The target was the type II toxin-antitoxin system death-on-curing family toxin from Eubacteriales.

Target sequence: MIYIDYRGLCDIYNNVVEVSGGGASGVLDEGRIMGILEQVKNDDYYPEIEDKVAYLFFSLNKYHCFQDGNKRIALAASIQFLNLNGYLFILNRFIREMENISIHVASGKVDNFLLKDIIQSIIYEDDFSEELKLQLIDAII

Starting minibinder sequence: SRRRRARRLRRRKQRKPMEALERHPEAFREASAKILGIAAELAAALDKPSSEAVRARVRELEGQLADAHIEVDEELVGTPGEFRKVM

Predicted complex (target, then binder):
């Protein structure tokens, strides 16, 4: 499995800031970022790709490692991690679905368990099951 | 089970990018950086209020991402079309 290192995440941050027309100097919590990037490698807690992507997206979305753009950085980092590991075929669907739920992850309506189930469905199924759609609707309302 | 079988298939596909990186390290890194750039622009566009201009830009970026997938699949991974079939 190929992981994003600290430089790789900084490259993502710079791309996101550049696309947004430049940004204020971010307050980087380097220790938090390094902790997330090391923790995602732990197969005891994150044995499958969906576990690792869910952790990465959730952590970067919630933990305010950057002054601005954390939602976009969380999405871009997840996309790059999937790309590096051969999951190109789901990227367009992944982007659409994760952008729609990103605010609900940030607000706490979609927890890390539901997030994992969503990502698992994106990777392995063509569409969300009716049960998963209902769980998502119930969480958001 | 379908999930266990699908996971084994996904792990087999995962090994191909590792082989491409080993064989063509600079070309693979360049292609991945291109995909990263497109993905960052797409994430930024999707964060904007919906409009026809934004939707048109999103469709353009999705096309660019699909084209970048073809380059990786055909030139570096050597398994044409497998990564695109569900898009």
């Amino acid at each position: 499995m190929i992981y994003i290192d600290y430089r790789g995440l900084c490259d993502i941050y710079n791309n996101v800031v550049e696309v947004s027309g430049g940004g204020a100097s971010g307050v980087l919590d380097e220790g938090r970022i390094m902790g997330i990037l090391e923790q995602v490698k732990n197969d005891d807690y994150y044995p499958e790709i969906e576990d690792k992507v869910a952790y990465l997206f959730f952590s970067l979305n919630k933990y305010h490692c950057f002054q601005d753009g954390n939602k976009r950085i969380a999405l871009a980092a997840s996309i790059q991690f999937l790309n590096l590991n051969g999951y190109l075929f789901i990227l367009n669907r992944f982007i659409r679905e994760m952008e729609n739920i990103s605010i609900h992850v940030a607000s706490g309506k979609v927890d890390n368990f539901l997030l994992k189930d969503i990502i698992q469905s994106i990777i392995y199924e063509d569409d969300f099951s009716e049960e998963l759609k209902l769980q998502l609707i119930d969480a958001i309302i | 089970s379908r999930r266990r079988r699908a996971r084994r298939l996904r792990r087999r596909k995962q090994r191909k990018p590792m082989e491409a990186l080993e064989r063509h390290p600079e070309a693979f890194r360049e292609a991945s950086a291109k995909i990263l750039g497109i993905a960052a622009e797409l994430a930024a566009a999707l964060d904007k209020p919906s409009s026809e201009a934004v939707r048109a830009r999103v469709r353009e970026l999705e096309g660019q991402l699909a084209d970048a997938h073809i380059e990786v699949d055909e030139e570096l991974v050597g398994t044409p079309g497998e990564f695109r079939k569900v898009m």

All structures and binding effects described here were computed, and none was measured.

## Variant 1

The binder replacements p.Arg7Lys and p.Met87Leu were made in the starting design, which could not be placed reliably on the target. Predicted binding was essentially unchanged and the placement remained uncertain. The starting design stayed the reference, the best design so far and the basis for the next variant.

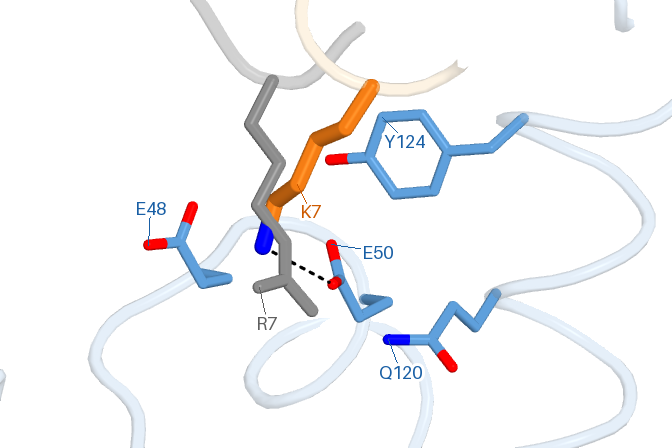
Binder p.Arg7Lys (old side chain gray, new orange) with target Glu48, Glu50, Gln120 and Tyr124 (blue). In every panel, a dashed line is a polar contact in that particular model; the text follows the consensus of the predictions, so the two can differ.

## Variant 2

In helix 2, p.Ser32Gln and p.Ala43Ile replaced two small residues whose contacts could not be assigned. The variant was a far better predicted binder and became the reference. Gln32 hydrogen-bonded to target Asn83 and touched Leu84, while Ile43 nestled against target Arg72, Leu75, Ala76 and Ile79. A polar and a hydrophobic anchor together probably settled the helix.

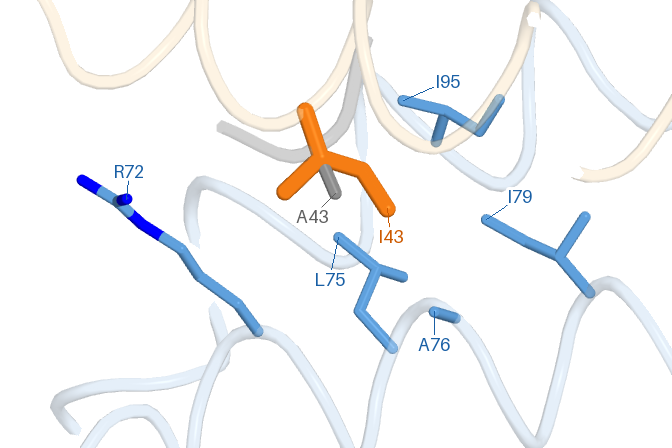
Binder p.Ala43Ile with target Arg72, Leu75, Ala76 and Ile79.

## Variant 3

Before p.Gln14Met and p.Glu62Asp, Gln14 touched target Asn85, and Glu62 engaged target Asn92 and Arg96. The variant scored level with the reference and was not retained. Met14 met target Tyr87 instead, while Asp62 preserved hydrogen bonding to Asn92 and the Arg96 salt bridge, suggesting that either acid could serve.

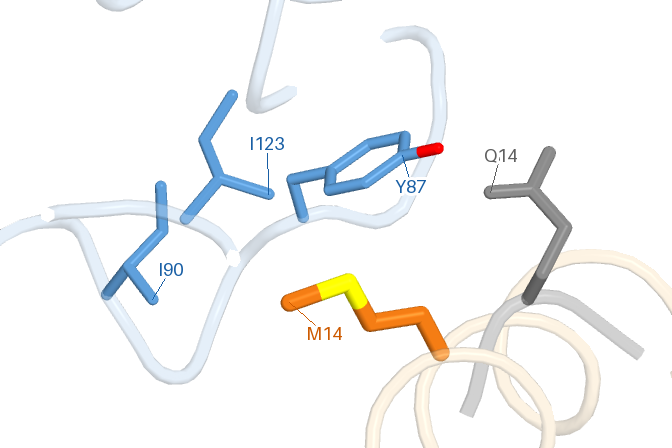
Binder p.Gln14Met with target Tyr87, Ile90 and Ile123, the old binder overlaid on the new pose.

## Variant 4

The pair p.Leu36Gly and p.Ile43Leu altered Leu36, which rested on target Ile12, Asn15 and Gln80, and Ile43, on the target patch around Leu75. The result was inferior by the score and was discarded. Leu43 kept the same partners, but Gly36 only grazed Asn15 and Gln80. Lost packing and glycine's low helix propensity were plausible causes.

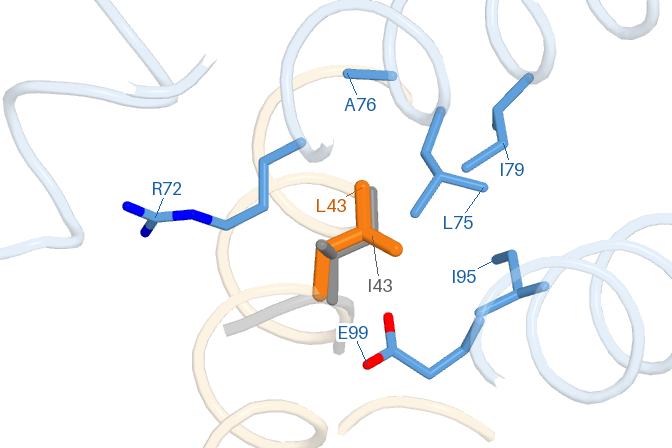
Binder p.Ile43Leu with target Arg72, Leu75, Ala76 and Ile79.

## Variant 5

Next, p.Lys13Leu replaced a lysine without a stable partner, and p.Ala40Ile an alanine touching target Asn15. This better predicted binder became the reference. Ile40 additionally reached target Val16, Val19 and Ala76, whereas Leu13 only brushed target Asn85 and Gly86. Covering the valines may have helped, although neither replacement was tested alone.

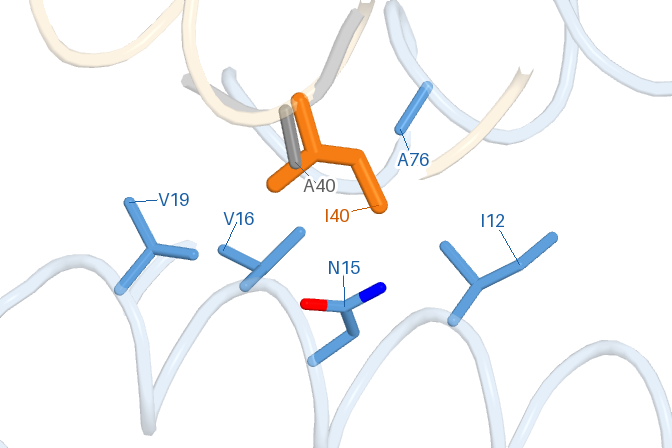
Binder p.Ala40Ile with target Asn15, Val16, Val19 and Ala76.

## Variant 6

The single replacement p.Pro17Thr removed a helix 1 proline lying against target Asn85. It proved superior by the score and was carried forward. Thr17 met target Gly86, and the pose shifted, bringing binder Arg3, Arg7 and Arg10 against target Glu125, Tyr124 and Phe89, respectively. Restoring a backbone amide hydrogen may have let the helix seat differently.

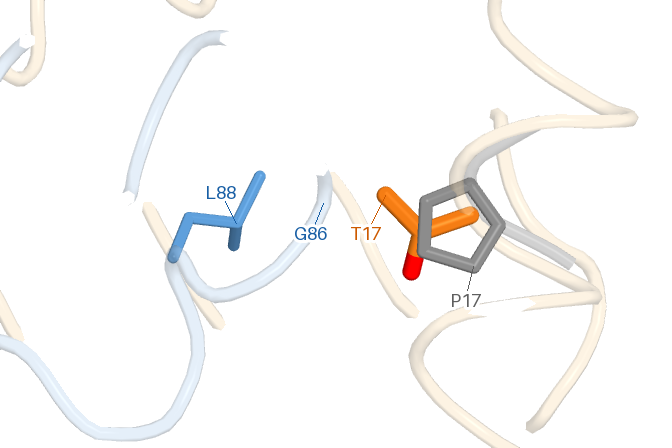
Binder p.Pro17Thr with target Gly86 and Leu88, the old binder overlaid on the new pose.

## Variant 7

This variant combined p.Arg10Phe and p.His69Phe. Arg10 had hydrogen-bonded to the target backbone from Ile123 to Glu125 and formed a salt bridge with Asp126, and His69 had bonded to the backbone of target Leu88. The result, a poorer predicted binder, was dropped. Phe10 touched target Tyr87 and Tyr124, and Phe69 target Leu88 and Leu91, but this packing apparently could not offset the lost polar bonds.

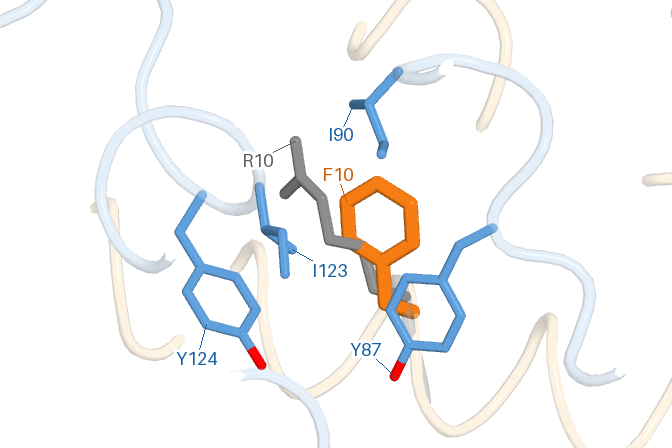
Binder p.Arg10Phe with target Tyr87 and Tyr124, the old binder overlaid on the new pose.

## Variant 8

With p.Gln14Ile and p.Glu41Gln, the residues replaced were a glutamine bonded to the backbone of target Asn85 and a glutamate touching target Val19. The score hardly moved, and the reference stood. Ile14 lost that bond but stayed against target Tyr87 and Phe89, which perhaps sufficed. Gln41 only skimmed Val19.

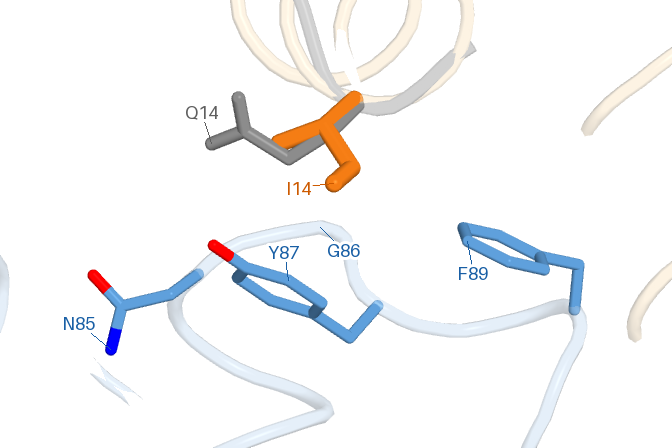
Binder p.Gln14Ile with target Asn85, Gly86, Tyr87 and Phe89.

## Variant 9

The replacements p.Phe28Tyr and p.Ala39Tyr affected residues contacting target Leu88 and Ile79, respectively. Neither a better nor a poorer predicted binder emerged, so both were set aside. The old contacts persisted, and Tyr39 added target Leu91, Ile95 and hydrogen bonds to Asn92. Losses elsewhere, including binder Ile43 against target Ile79, may have cancelled these gains.

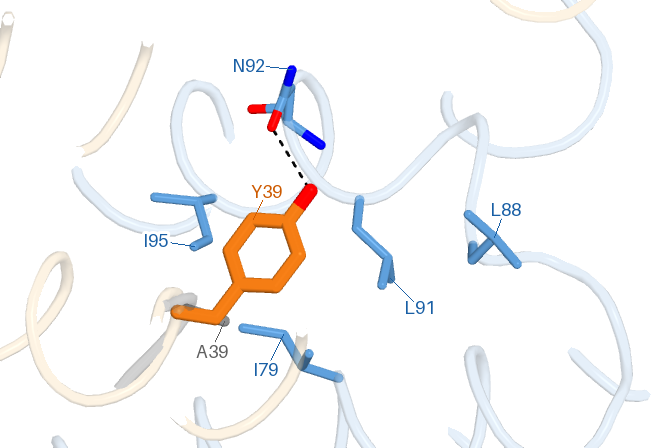
Binder p.Ala39Tyr with target Ile79, Leu91, Asn92 and Ile95.

## Variant 10

In helix 1, p.Leu13Tyr and p.Thr17Leu enlarged residues resting on target Phe89 and Gly86, respectively. The variant was far inferior by the score and was rejected. Tyr13 now engaged target Asn83, Gly86 and Leu88, Leu17 met target Leu84, and binder Gln14 lost target Phe89. The added bulk probably displaced the helix along this loop.

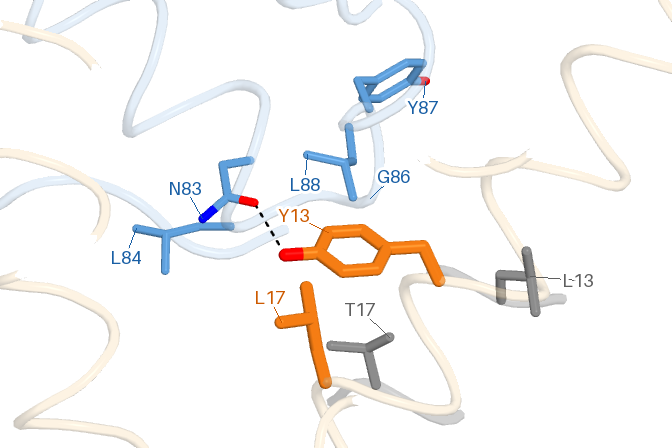
Binder p.Leu13Tyr and p.Thr17Leu with target Asn83, Leu84, Gly86 and Leu88, the old binder overlaid on the new pose.

## Variant 11

Here p.Leu42Ile changed a residue touching target Ile95, and p.His69Ile one that touched target Leu88 and bonded to its backbone. Together they gave a better predicted binder, the new reference. Both isoleucines kept those neighbours, without the hydrogen bond, and binder Ile35 also reached Leu88. A more hydrophobic enclosure of that leucine was a possible explanation.

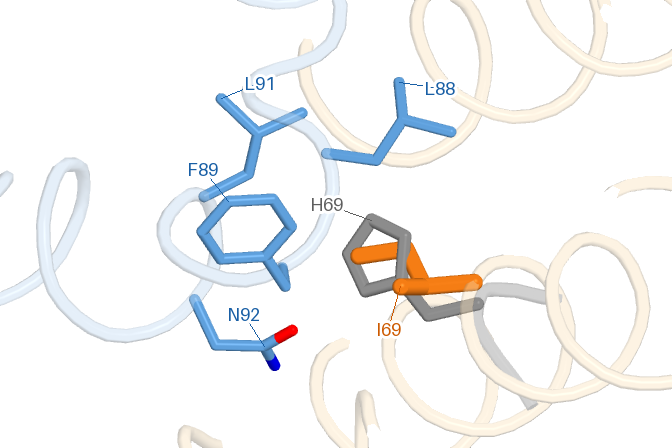
Binder p.His69Ile with target Leu88, Phe89, Leu91 and Asn92.

## Variant 12

Before p.Leu36Gln and p.Asp47Glu, Leu36 lay against target Gln80 and Asp47 formed a salt bridge with target Arg72. Predicted binding was comparable, leaving the reference in place. Gln36 added a bond to the backbone of target Ala76. Glu47 bridged to target Lys71 instead but approached Glu99, whose like charge may have offset any benefit.

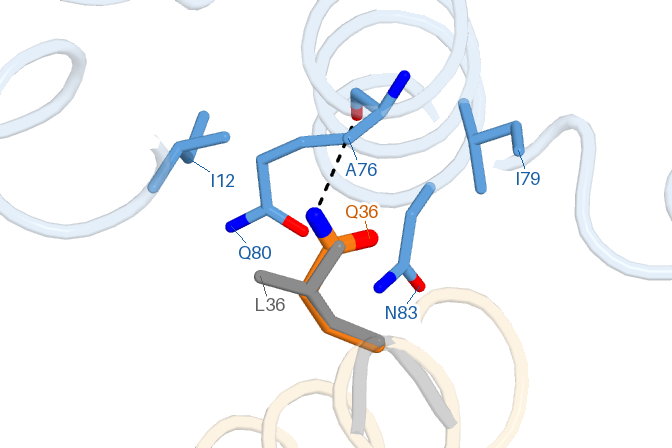
Binder p.Leu36Gln with target Ile12, Ala76 and Gln80.

## Variant 13

The replacement p.Gln14Arg altered a residue bonded to the backbone of target Asn85 and touching Gly86, Tyr87 and Phe89. It made little difference to the score and was not kept. Arg14 reproduced these contacts, suggesting that another long hydrogen-bond donor could do the same work.

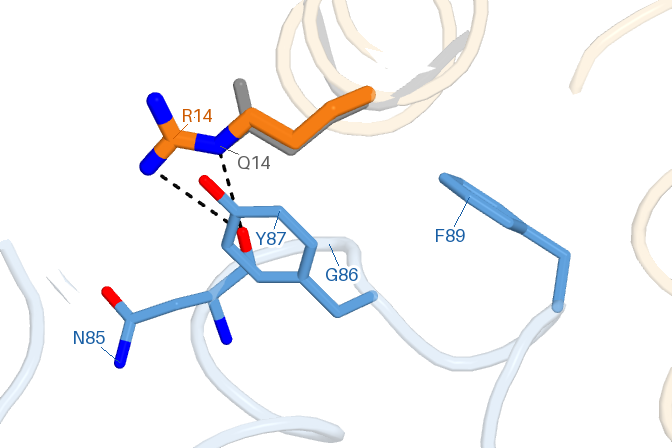
Binder p.Gln14Arg with target Asn85, Gly86, Tyr87 and Phe89.

## Variant 14

In a binder loop, p.Thr79Ser changed a residue with no lasting target contact. The variant was an equivalent predicted binder, and the reference remained. Ser79 also lacked a partner, which probably explained the indifference.

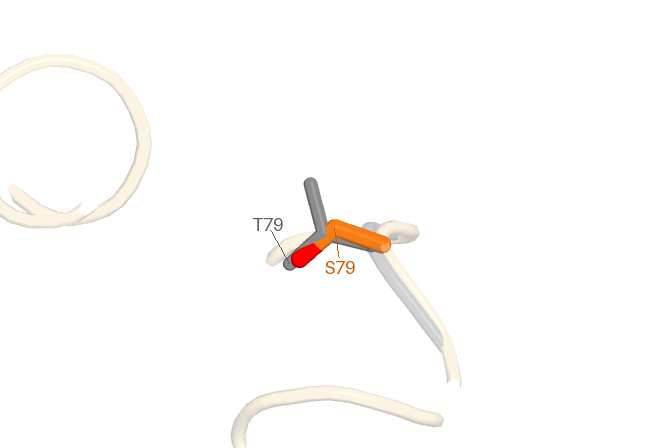
Binder p.Thr79Ser, with no target residue near enough to draw.

## Variant 15

The pair p.Ile35Leu and p.Ile42Trp involved residues against target Leu88 and Ile95, respectively. By the score, the variant roughly matched the reference, which was retained. Both contacts survived, and Trp42 extended to target Asn92 and Arg96. The contacts did not explain why this brought no gain.

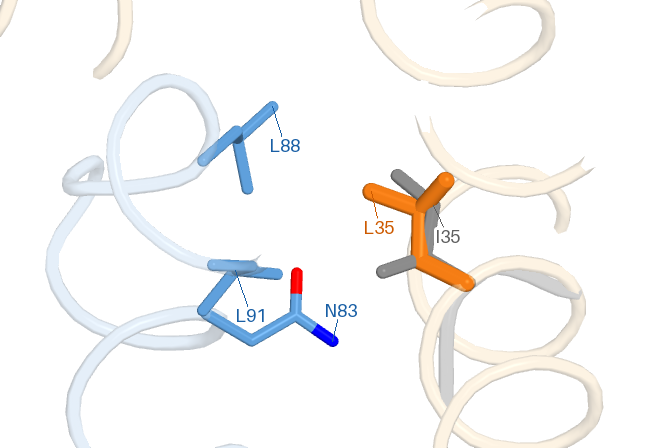
Binder p.Ile35Leu with target Asn83, Leu88 and Leu91.

## Variant 16

Next came p.Thr17Val and p.Met87Gln, at residues touching target Gly86 and Phe89, respectively. Predicted binding stayed much the same, and neither was adopted. Gln87 made only marginal contacts, while the threonine-sized Val17 still met Gly86, implying that the hydroxyl was dispensable.

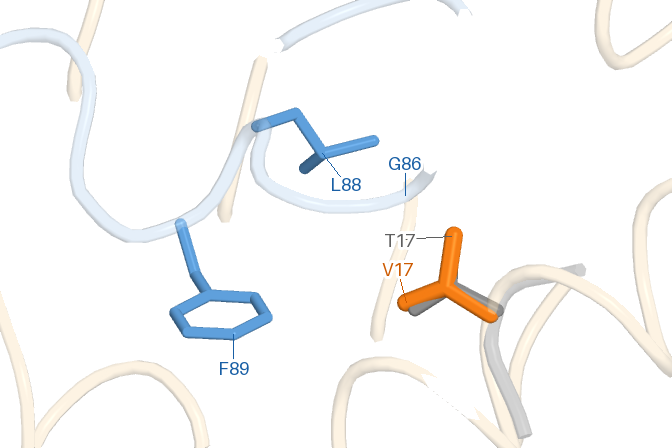
Binder p.Thr17Val with target Gly86, Leu88 and Phe89.

## Variant 17

Alone, p.Ala39Thr replaced an alanine lying against target Ile79. It was neither superior nor inferior by the score and was left out. Thr39 also reached target Ile95, but, as with tyrosine, extra contact here seemed to add little.

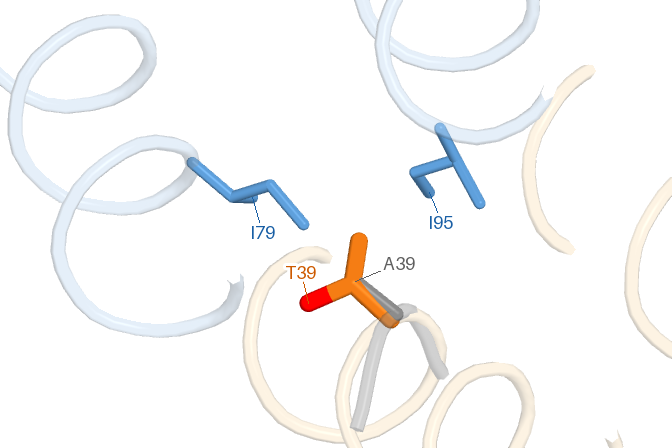
Binder p.Ala39Thr with target Ile79 and Ile95.

## Variant 18

The replacements p.Arg7Leu and p.Leu46Val changed the neighbours of target Tyr124 and Glu99, respectively. A similar predicted binder resulted, so the reference held. Each new residue kept its partner, suggesting that a shorter aliphatic side chain sufficed.

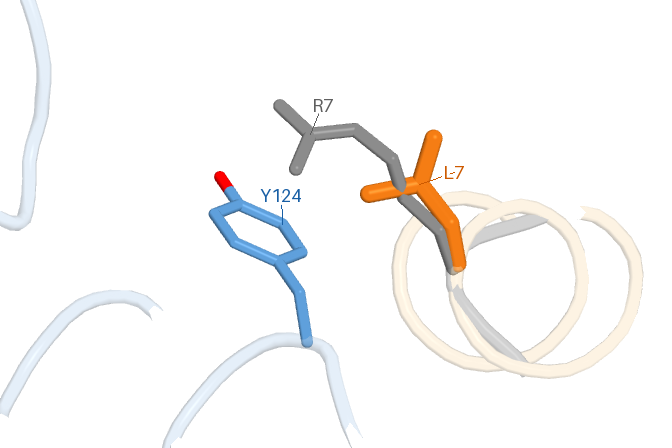
Binder p.Arg7Leu with target Tyr124.

## The final design and the target's preferences

The best design overall was variant 11, a far better predicted binder than the start, with a confidently modelled interface. It carried p.Lys13Leu, p.Pro17Thr, p.Ser32Gln, p.Ala40Ile, p.Leu42Ile, p.Ala43Ile and p.His69Ile.

Final sequence: SRRRRARRLRRRLQRKTMEALERHPEAFREAQAKILGIAIEIIAALDKPSSEAVRARVRELEGQLADAIIEVDEELVGTPGEFRKVM

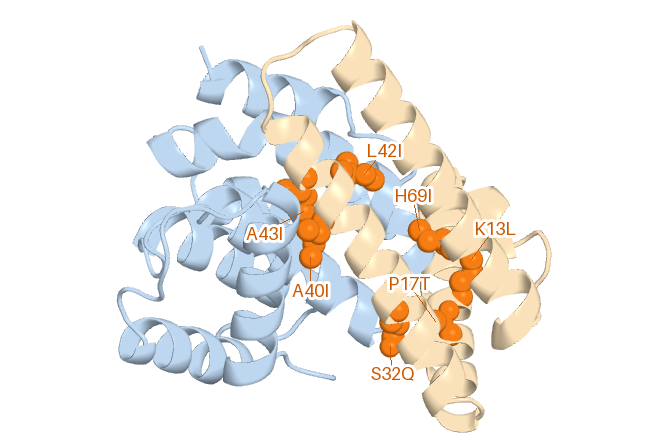
The final complex, with the target pale blue, the binder pale orange and side chains differing from the start as orange spheres.

The predictions favored branched hydrophobic side chains at binder positions 40 and 43, covering target Val16 and Val19 and the patch around Leu75, with Gln32 bonding to target Asn83. They also favored nonpolar residues at binder positions 13, 35 and 69, around target Leu88 and Phe89, and an arginine at position 10 to engage target Ile123 to Asp126. Most of these preferences rested on paired replacements. Only the advantage of threonine over proline at position 17 was isolated, and valine appeared to fit there too.

Binder positions 14, 39 and 42 tolerated varied side chains without predicted gain. The combinations to avoid, according to the predictions, were glycine at 36 with leucine at 43, phenylalanines at 10 and 69, and above all bulkier residues at 13 and 17, beside the target loop around Gly86.